Engineer: The target is a bacterial DUF2325 domain-containing protein: MCVAVIGGVRRLGPHYLRAAERMGVELRLFNEPGAEMADKLYRADAMIIFTNMVSHNGRRLAKKAAKLHGIPVFMHHACGLCTLRECLNCLKIVSDASSGGRCS

The starting nanobody is: QVQLQESGGGLVQPGGSLRLSCAASGSIFNVNAMGWYRQTPGNQRELVATIDKDGDTYYADSLKGRFTISRENAENTVYLQMNSLKPEDTAIYYCKYSVVYRGIFARSYWGQGTQVTVSS

Structure prediction before any mutation:
């Protein structure tokens, strides 16, 4: 599973990647939407937008890029490491029952 | 197990046309989008066109209306009509299906690729 993350805290980048690795998720981190992001979304299965770290225009551009590649978008206000873990647990529940968690 | 298979590739002269098709070997449900991507050696795979579940289409700007994506309603088959082919269109073409379960889980399925070669 590959997940694109838009608008996370830059200094937390290594922590985001490590948390996802422990869960068997490949992350692609983007501080802001851009052409590089759009070109690299072909591998992503989902996009998470941390809305507190992305402008309204940046959110709109990211959603457009996700639509271009046909991937679903999940938006969350908080961008902490705990929020990322909860998001990834939710994305994994259908495909991996070993997590023991649930998401609504 | 779902597997995607492309067909319709081959060698064509400049100005020629090809029609690519992509079919699934198993049952596939809740397809969110279907699309075509292409790749040349040493480069990243690039988007060519996508069509979503509502029938909305999206194309890379470089194609300028030379390519048309379409779908078969009943079987989730996707096509790419390629007209006015140029040598720069030479690549391996991959189909991709994006599937979403319960609005939560997303999964991509990729074909094995079909070679398109445009040369004199």

Analyst: All structures and binding effects here are computed, not measured.

Engineer: Round 1 makes K96M and I104L in the binder's CDR3, numbering sequentially along the chain. What happens?

Analyst: Lys96 hydrogen-bonds to the backbone of target Tyr42 and His69, while Ile104 only grazes the target. Predicted affinity falls sharply, and no reliable pose emerges. Methionine's side chain cannot donate those bonds, a plausible cause, though the substitutions are not separated.

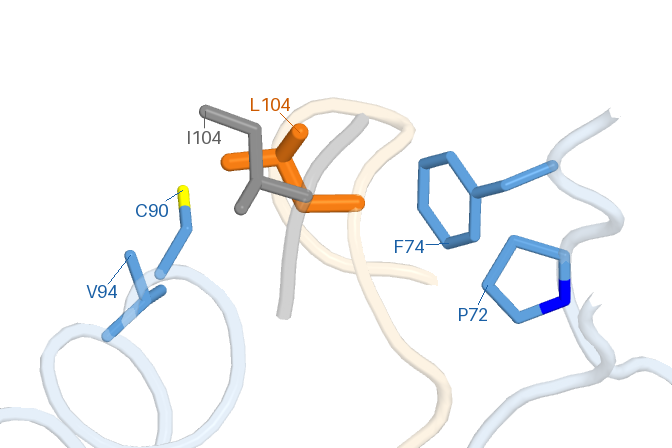
I104L near target Phe74, Cys90 and Val94, with the old side chain gray, the new one orange and target residues blue. Here and below, any dashes link polar atoms that lie close in one sampled model; the text follows the consensus of the predictions, so the two can differ.

Engineer: What about A33L in CDR1 with V100F in CDR3?

Analyst: Ala33 rests against target Gly70, and Val100 against target Pro72. The pair is predicted to weaken binding greatly. No convincing complex forms, perhaps because one or both larger side chains crowd this target loop.

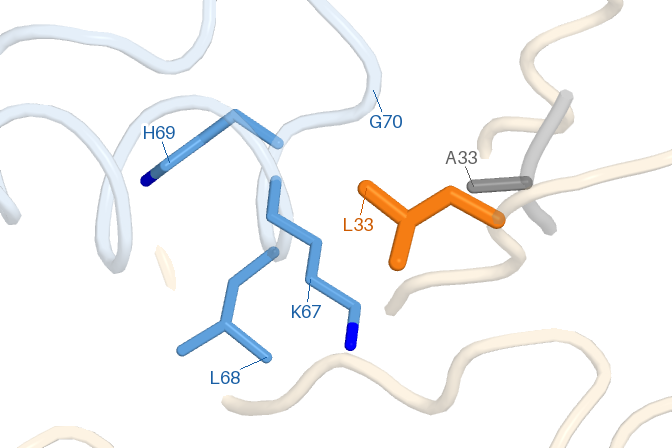
A33L beside target Lys67 through Gly70.

Engineer: Round 3 pairs N32L in CDR1 with A106V in CDR3.

Analyst: Asn32 hydrogen-bonds to the target's Gly70 backbone, and Ala106 lies against its Asp45 and Pro72. This is expected to be a much weaker binder. Its placement is uncertain; either the lost polar group or the added bulk could be responsible.

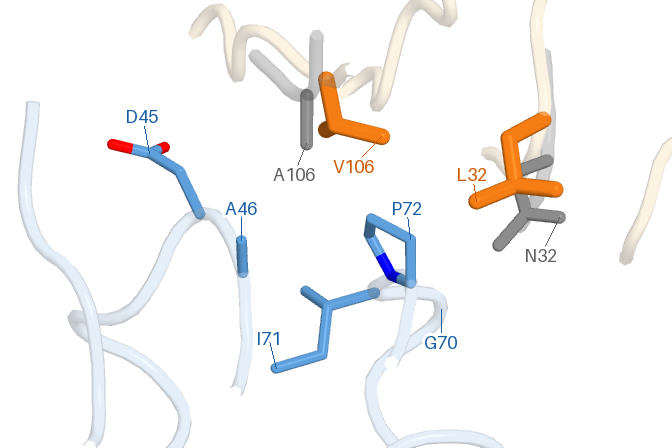
N32L and A106V with target Asp45, Gly70 and Pro72.

Engineer: And I104K with F105P, both in CDR3?

Analyst: Ile104 skims target Phe74, Cys90 and Leu91, while Phe105 contacts target Met1, Val94 and Ser95. Predicted affinity rises, making this the parent. In a shifted pose, Lys104 meets target Val94, and Pro105 nestles against target Met1, Asp45, Leu91 and Ser95. Binder Asp54 gains a salt bridge to target Lys67. Proline may stiffen the loop, and lysine may suit a partly exposed site, but neither can be credited alone.

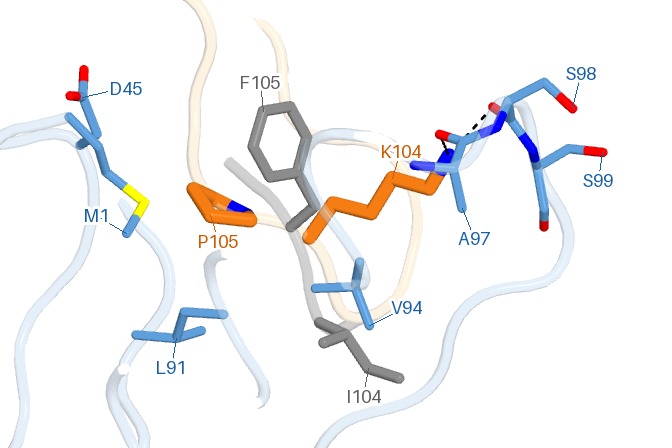
I104K and F105P with target Met1, Asp45, Leu91 and Val94.

Engineer: From that parent, round 5 tries A33E with D52N in CDR2.

Analyst: Ala33 now brushes target residues 67 to 70, and Asp52 forms a salt bridge with target Lys67. Predicted affinity falls steeply, leaving no dependable pose. Glutamate may fit poorly against that stretch, or the bridge may matter; this round cannot say which.

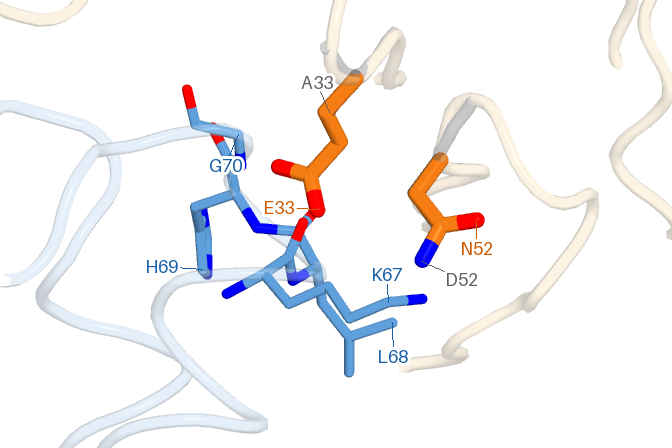
A33E and D52N overlaid on the parent's pose, near target Lys67 through Gly70.

Engineer: What does S98A do in CDR3?

Analyst: Binder Ser98 touches target Gly70 and hydrogen-bonds to its backbone. The substitution is predicted to weaken binding severely. No clear binding mode remains, and since alanine removes only the hydroxyl, that bond is probably important.

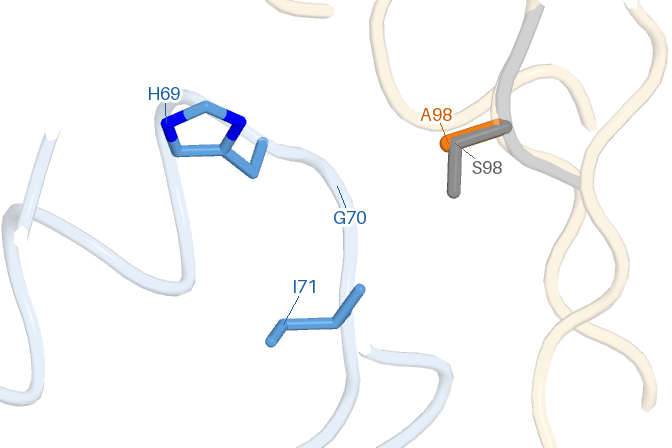
S98A overlaid on the parent's pose, beside target His69, Gly70 and Ile71.

Engineer: Round 7 takes A106V by itself.

Analyst: Ala106 sits against target Asp45 and Ile71, sharing a backbone-to-backbone hydrogen bond with Asp45. Predicted affinity falls. The pose moves, and Val106 merely grazes target Val94 and Ser95, suggesting that a branched side chain does not fit alanine's niche.

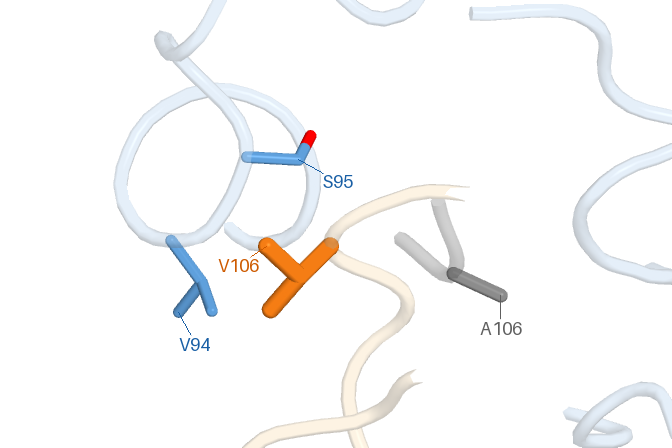
A106V near target Val94 and Ser95, with the parent overlaid on the new pose.

Engineer: How does P105E fare?

Analyst: Pro105 contacts target Met1, Asp45, Leu91 and Ser95. The variant is expected to be a far weaker binder. It has no trustworthy pose; glutamate may loosen the loop and repel target Asp45.

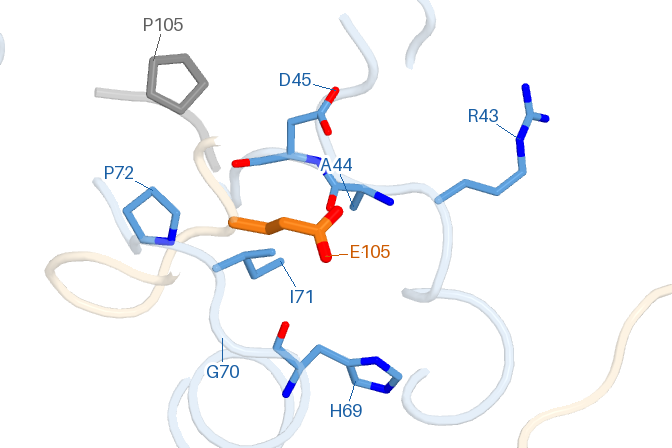
P105E overlaid on the parent's pose, near target Arg43, Asp45 and Ile71.

Engineer: Round 9 is D52Q.

Analyst: Asp52 pairs with the charge of target Lys67. Glutamine there is predicted to weaken binding. It hydrogen-bonds to that lysine's backbone instead, while the pose shifts and binder Asp54 loses its salt bridge too. The extra length may displace CDR2.

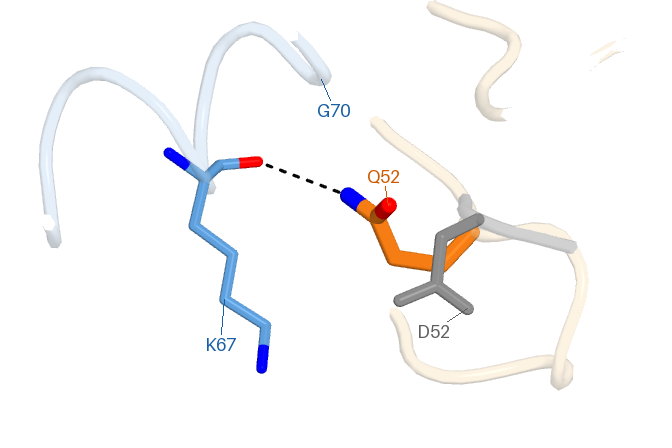
D52Q near target Lys67 and Gly70, with the parent overlaid on the new pose.

Engineer: And D52E together with P105Y?

Analyst: Asp52 bridges to target Lys67, and Pro105 occupies the patch around target Met1 and Leu91. Predicted affinity falls a long way. Glu52 keeps the bridge, but the binder shifts, its Asp54 loses Lys67, and Tyr105 lies on target Val94 instead. Either larger side chain might force that movement.

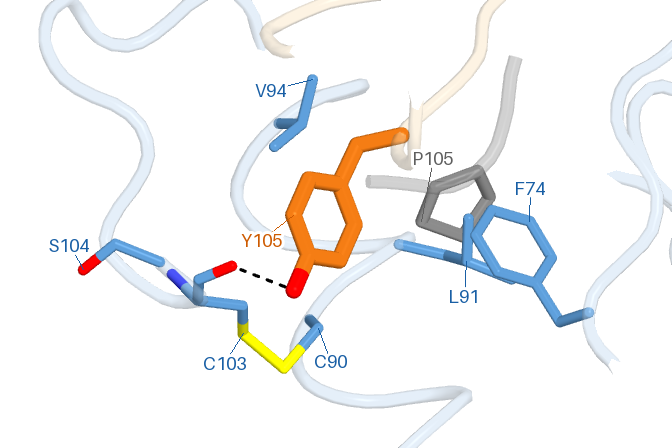
P105Y near target Phe74, Leu91 and Val94, with the parent overlaid on the new pose.

Engineer: Round 11 combines G103T and A106L in CDR3.

Analyst: Gly103 lightly touches target Phe74, Val94 and Cys103, while Ala106 holds target Asp45 and Ile71. A much weaker binder is expected. In an altered pose, Thr103 skims target Pro72 and Phe74, and Leu106 moves to target Val94 and Ser98. As with valine, position 106 seems short of room, though losing glycine's flexibility may contribute.

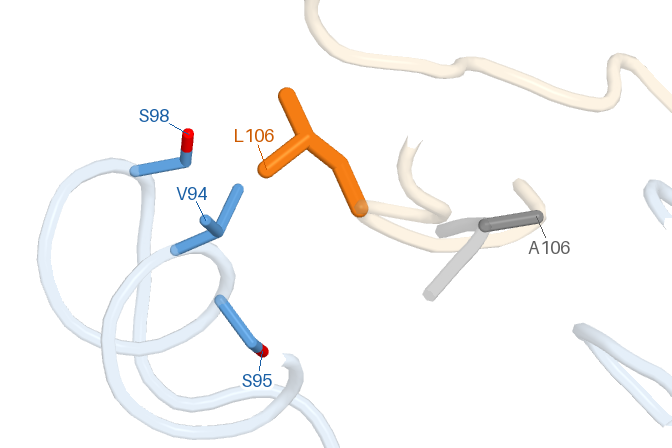
A106L near target Val94, Ser95 and Ser98, with the parent overlaid on the new pose.

Engineer: What about Y58R in CDR2?

Analyst: Tyr58 leans on Leu68 in a target helix. Predicted affinity falls drastically, with no credible pose. Arginine probably covers leucine less well than an aromatic ring does, and it may bring positive charge near target Lys67.

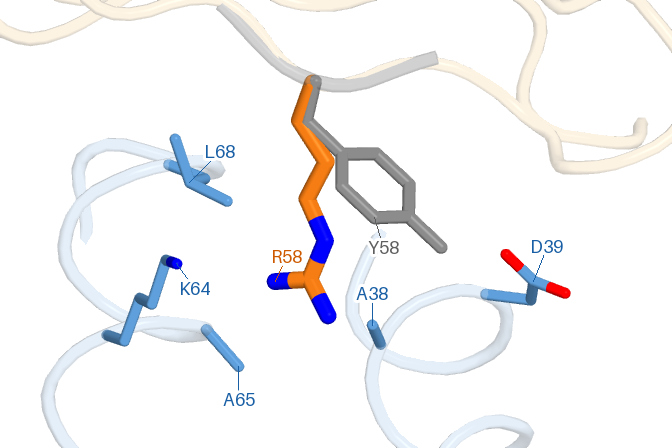
Y58R overlaid on the parent's pose, near target Asp39, Lys64 and Leu68.

Engineer: Round 13 makes D52N alone.

Analyst: Asp52 still has its salt bridge to target Lys67. The substitution is predicted to strengthen binding and joins the parent. Asn52 hydrogen-bonds to the lysine's backbone, and binder Tyr58 gains contact with target Ala38 and a hydrogen bond to Asp39, although framework contacts with target Tyr42 and His69 are lost. Given glutamine's result, short length may matter more here than charge. This also implicates A33E in round 5.

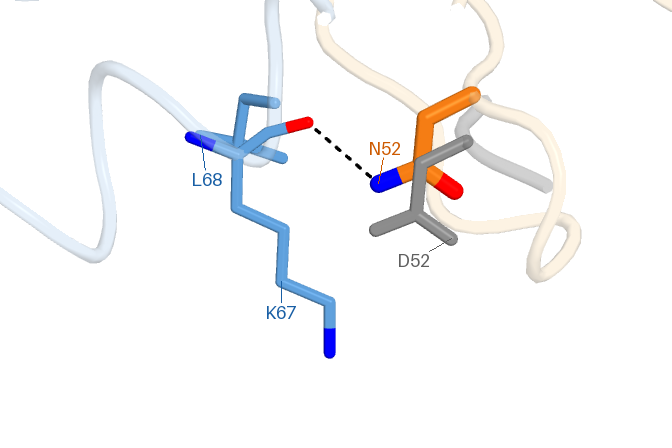
D52N beside target Lys67 and Leu68.

Engineer: Next come K104R and P105I.

Analyst: Lys104 lies along target Val94 and hydrogen-bonds to the backbone of target Ala97 and Ser99; Pro105 retains its patch. Together they are predicted to weaken binding substantially. The complex cannot be placed reliably. Losing proline's constraint would fit the other replacements at 105, but arginine may share the blame.

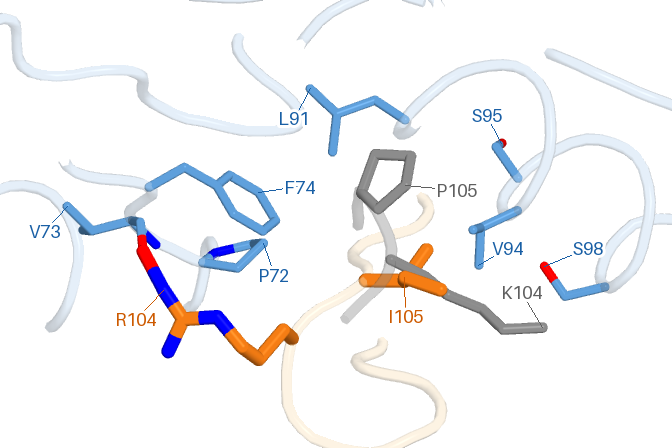
K104R and P105I with target Phe74, Leu91, Val94 and Ser95.

Engineer: Round 15 applies the reversion N52D along with V100H.

Analyst: Asn52 bonds to the target's Lys67 backbone, and Val100 touches its Pro72. Predicted affinity rises, and this becomes the parent. Asp52 regains the salt bridge, while His100 hydrogen-bonds to the target's Gly70 backbone and rests against Ile71 and Pro72. Framework contacts with target Tyr42 and His69 return. Only V100H separates this design from the round 4 parent, so histidine earns the credit for the gain over that design, probably by adding a polar bond while preserving packing.

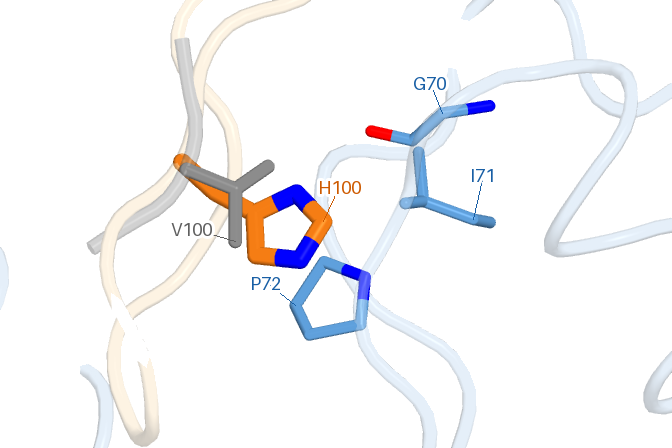
V100H beside target Gly70, Ile71 and Pro72.

Engineer: What happens with T57L and Y58R in CDR2?

Analyst: Thr57 scarcely reaches target Leu68, while Tyr58 covers it and hydrogen-bonds to target Asp39. Predicted affinity falls heavily, without a reliable pose. Y58R did likewise alone, so it is the likely cause, and the effect of T57L stays unknown.

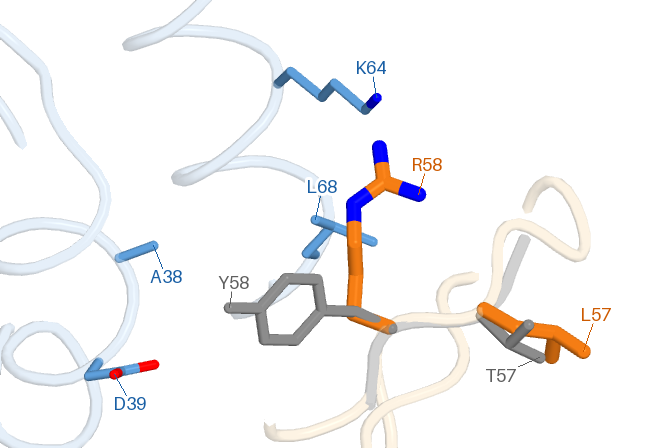
T57L and Y58R overlaid on the parent's pose, near target Asp39, Lys64 and Leu68.

Engineer: Which design is best overall?

Analyst: The round 15 parent, carrying V100H, I104K and F105P, is expected to be a far stronger binder than the start, and its modelled interface is confident. Its sequence is: QVQLQESGGGLVQPGGSLRLSCAASGSIFNVNAMGWYRQTPGNQRELVATIDKDGDTYYADSLKGRFTISRENAENTVYLQMNSLKPEDTAIYYCKYSVHYRGKPARSYWGQGTQVTVSS

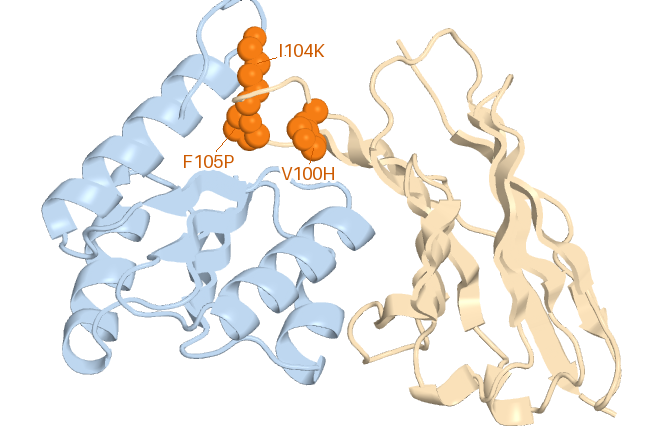
The whole final complex, with the target pale blue, the binder pale orange and side chains that differ from the start as orange spheres.

Engineer: So what does this target want from a binder?

Analyst: The predictions favor hydrogen-bond donors facing its backbone: binder Lys96 for target Tyr42, Ser98 for target His69 and Gly70, and His100 for Gly70 too. Further along CDR3, they favor lysine at 104 with proline at 105, against the target helix bearing Leu91, Val94 and Ser95, and a small alanine at 106 beside target Asp45.

In CDR2, they favor tyrosine at 58 over target Leu68 and a short polar residue, aspartate or asparagine, at 52. In the final model, binder Asp52, Asp54 and Asp56 all pair with target Lys67, and framework Tyr37, Arg45 and Trp110 surround target Tyr42, though of these only position 52 is varied.

They disfavor removing the hydroxyl at 98, replacing Pro105, enlarging 106, lengthening 52 and placing arginine at 58. Larger residues at 33 and methionine at 96 also look unfavorable, although that evidence comes only from paired substitutions.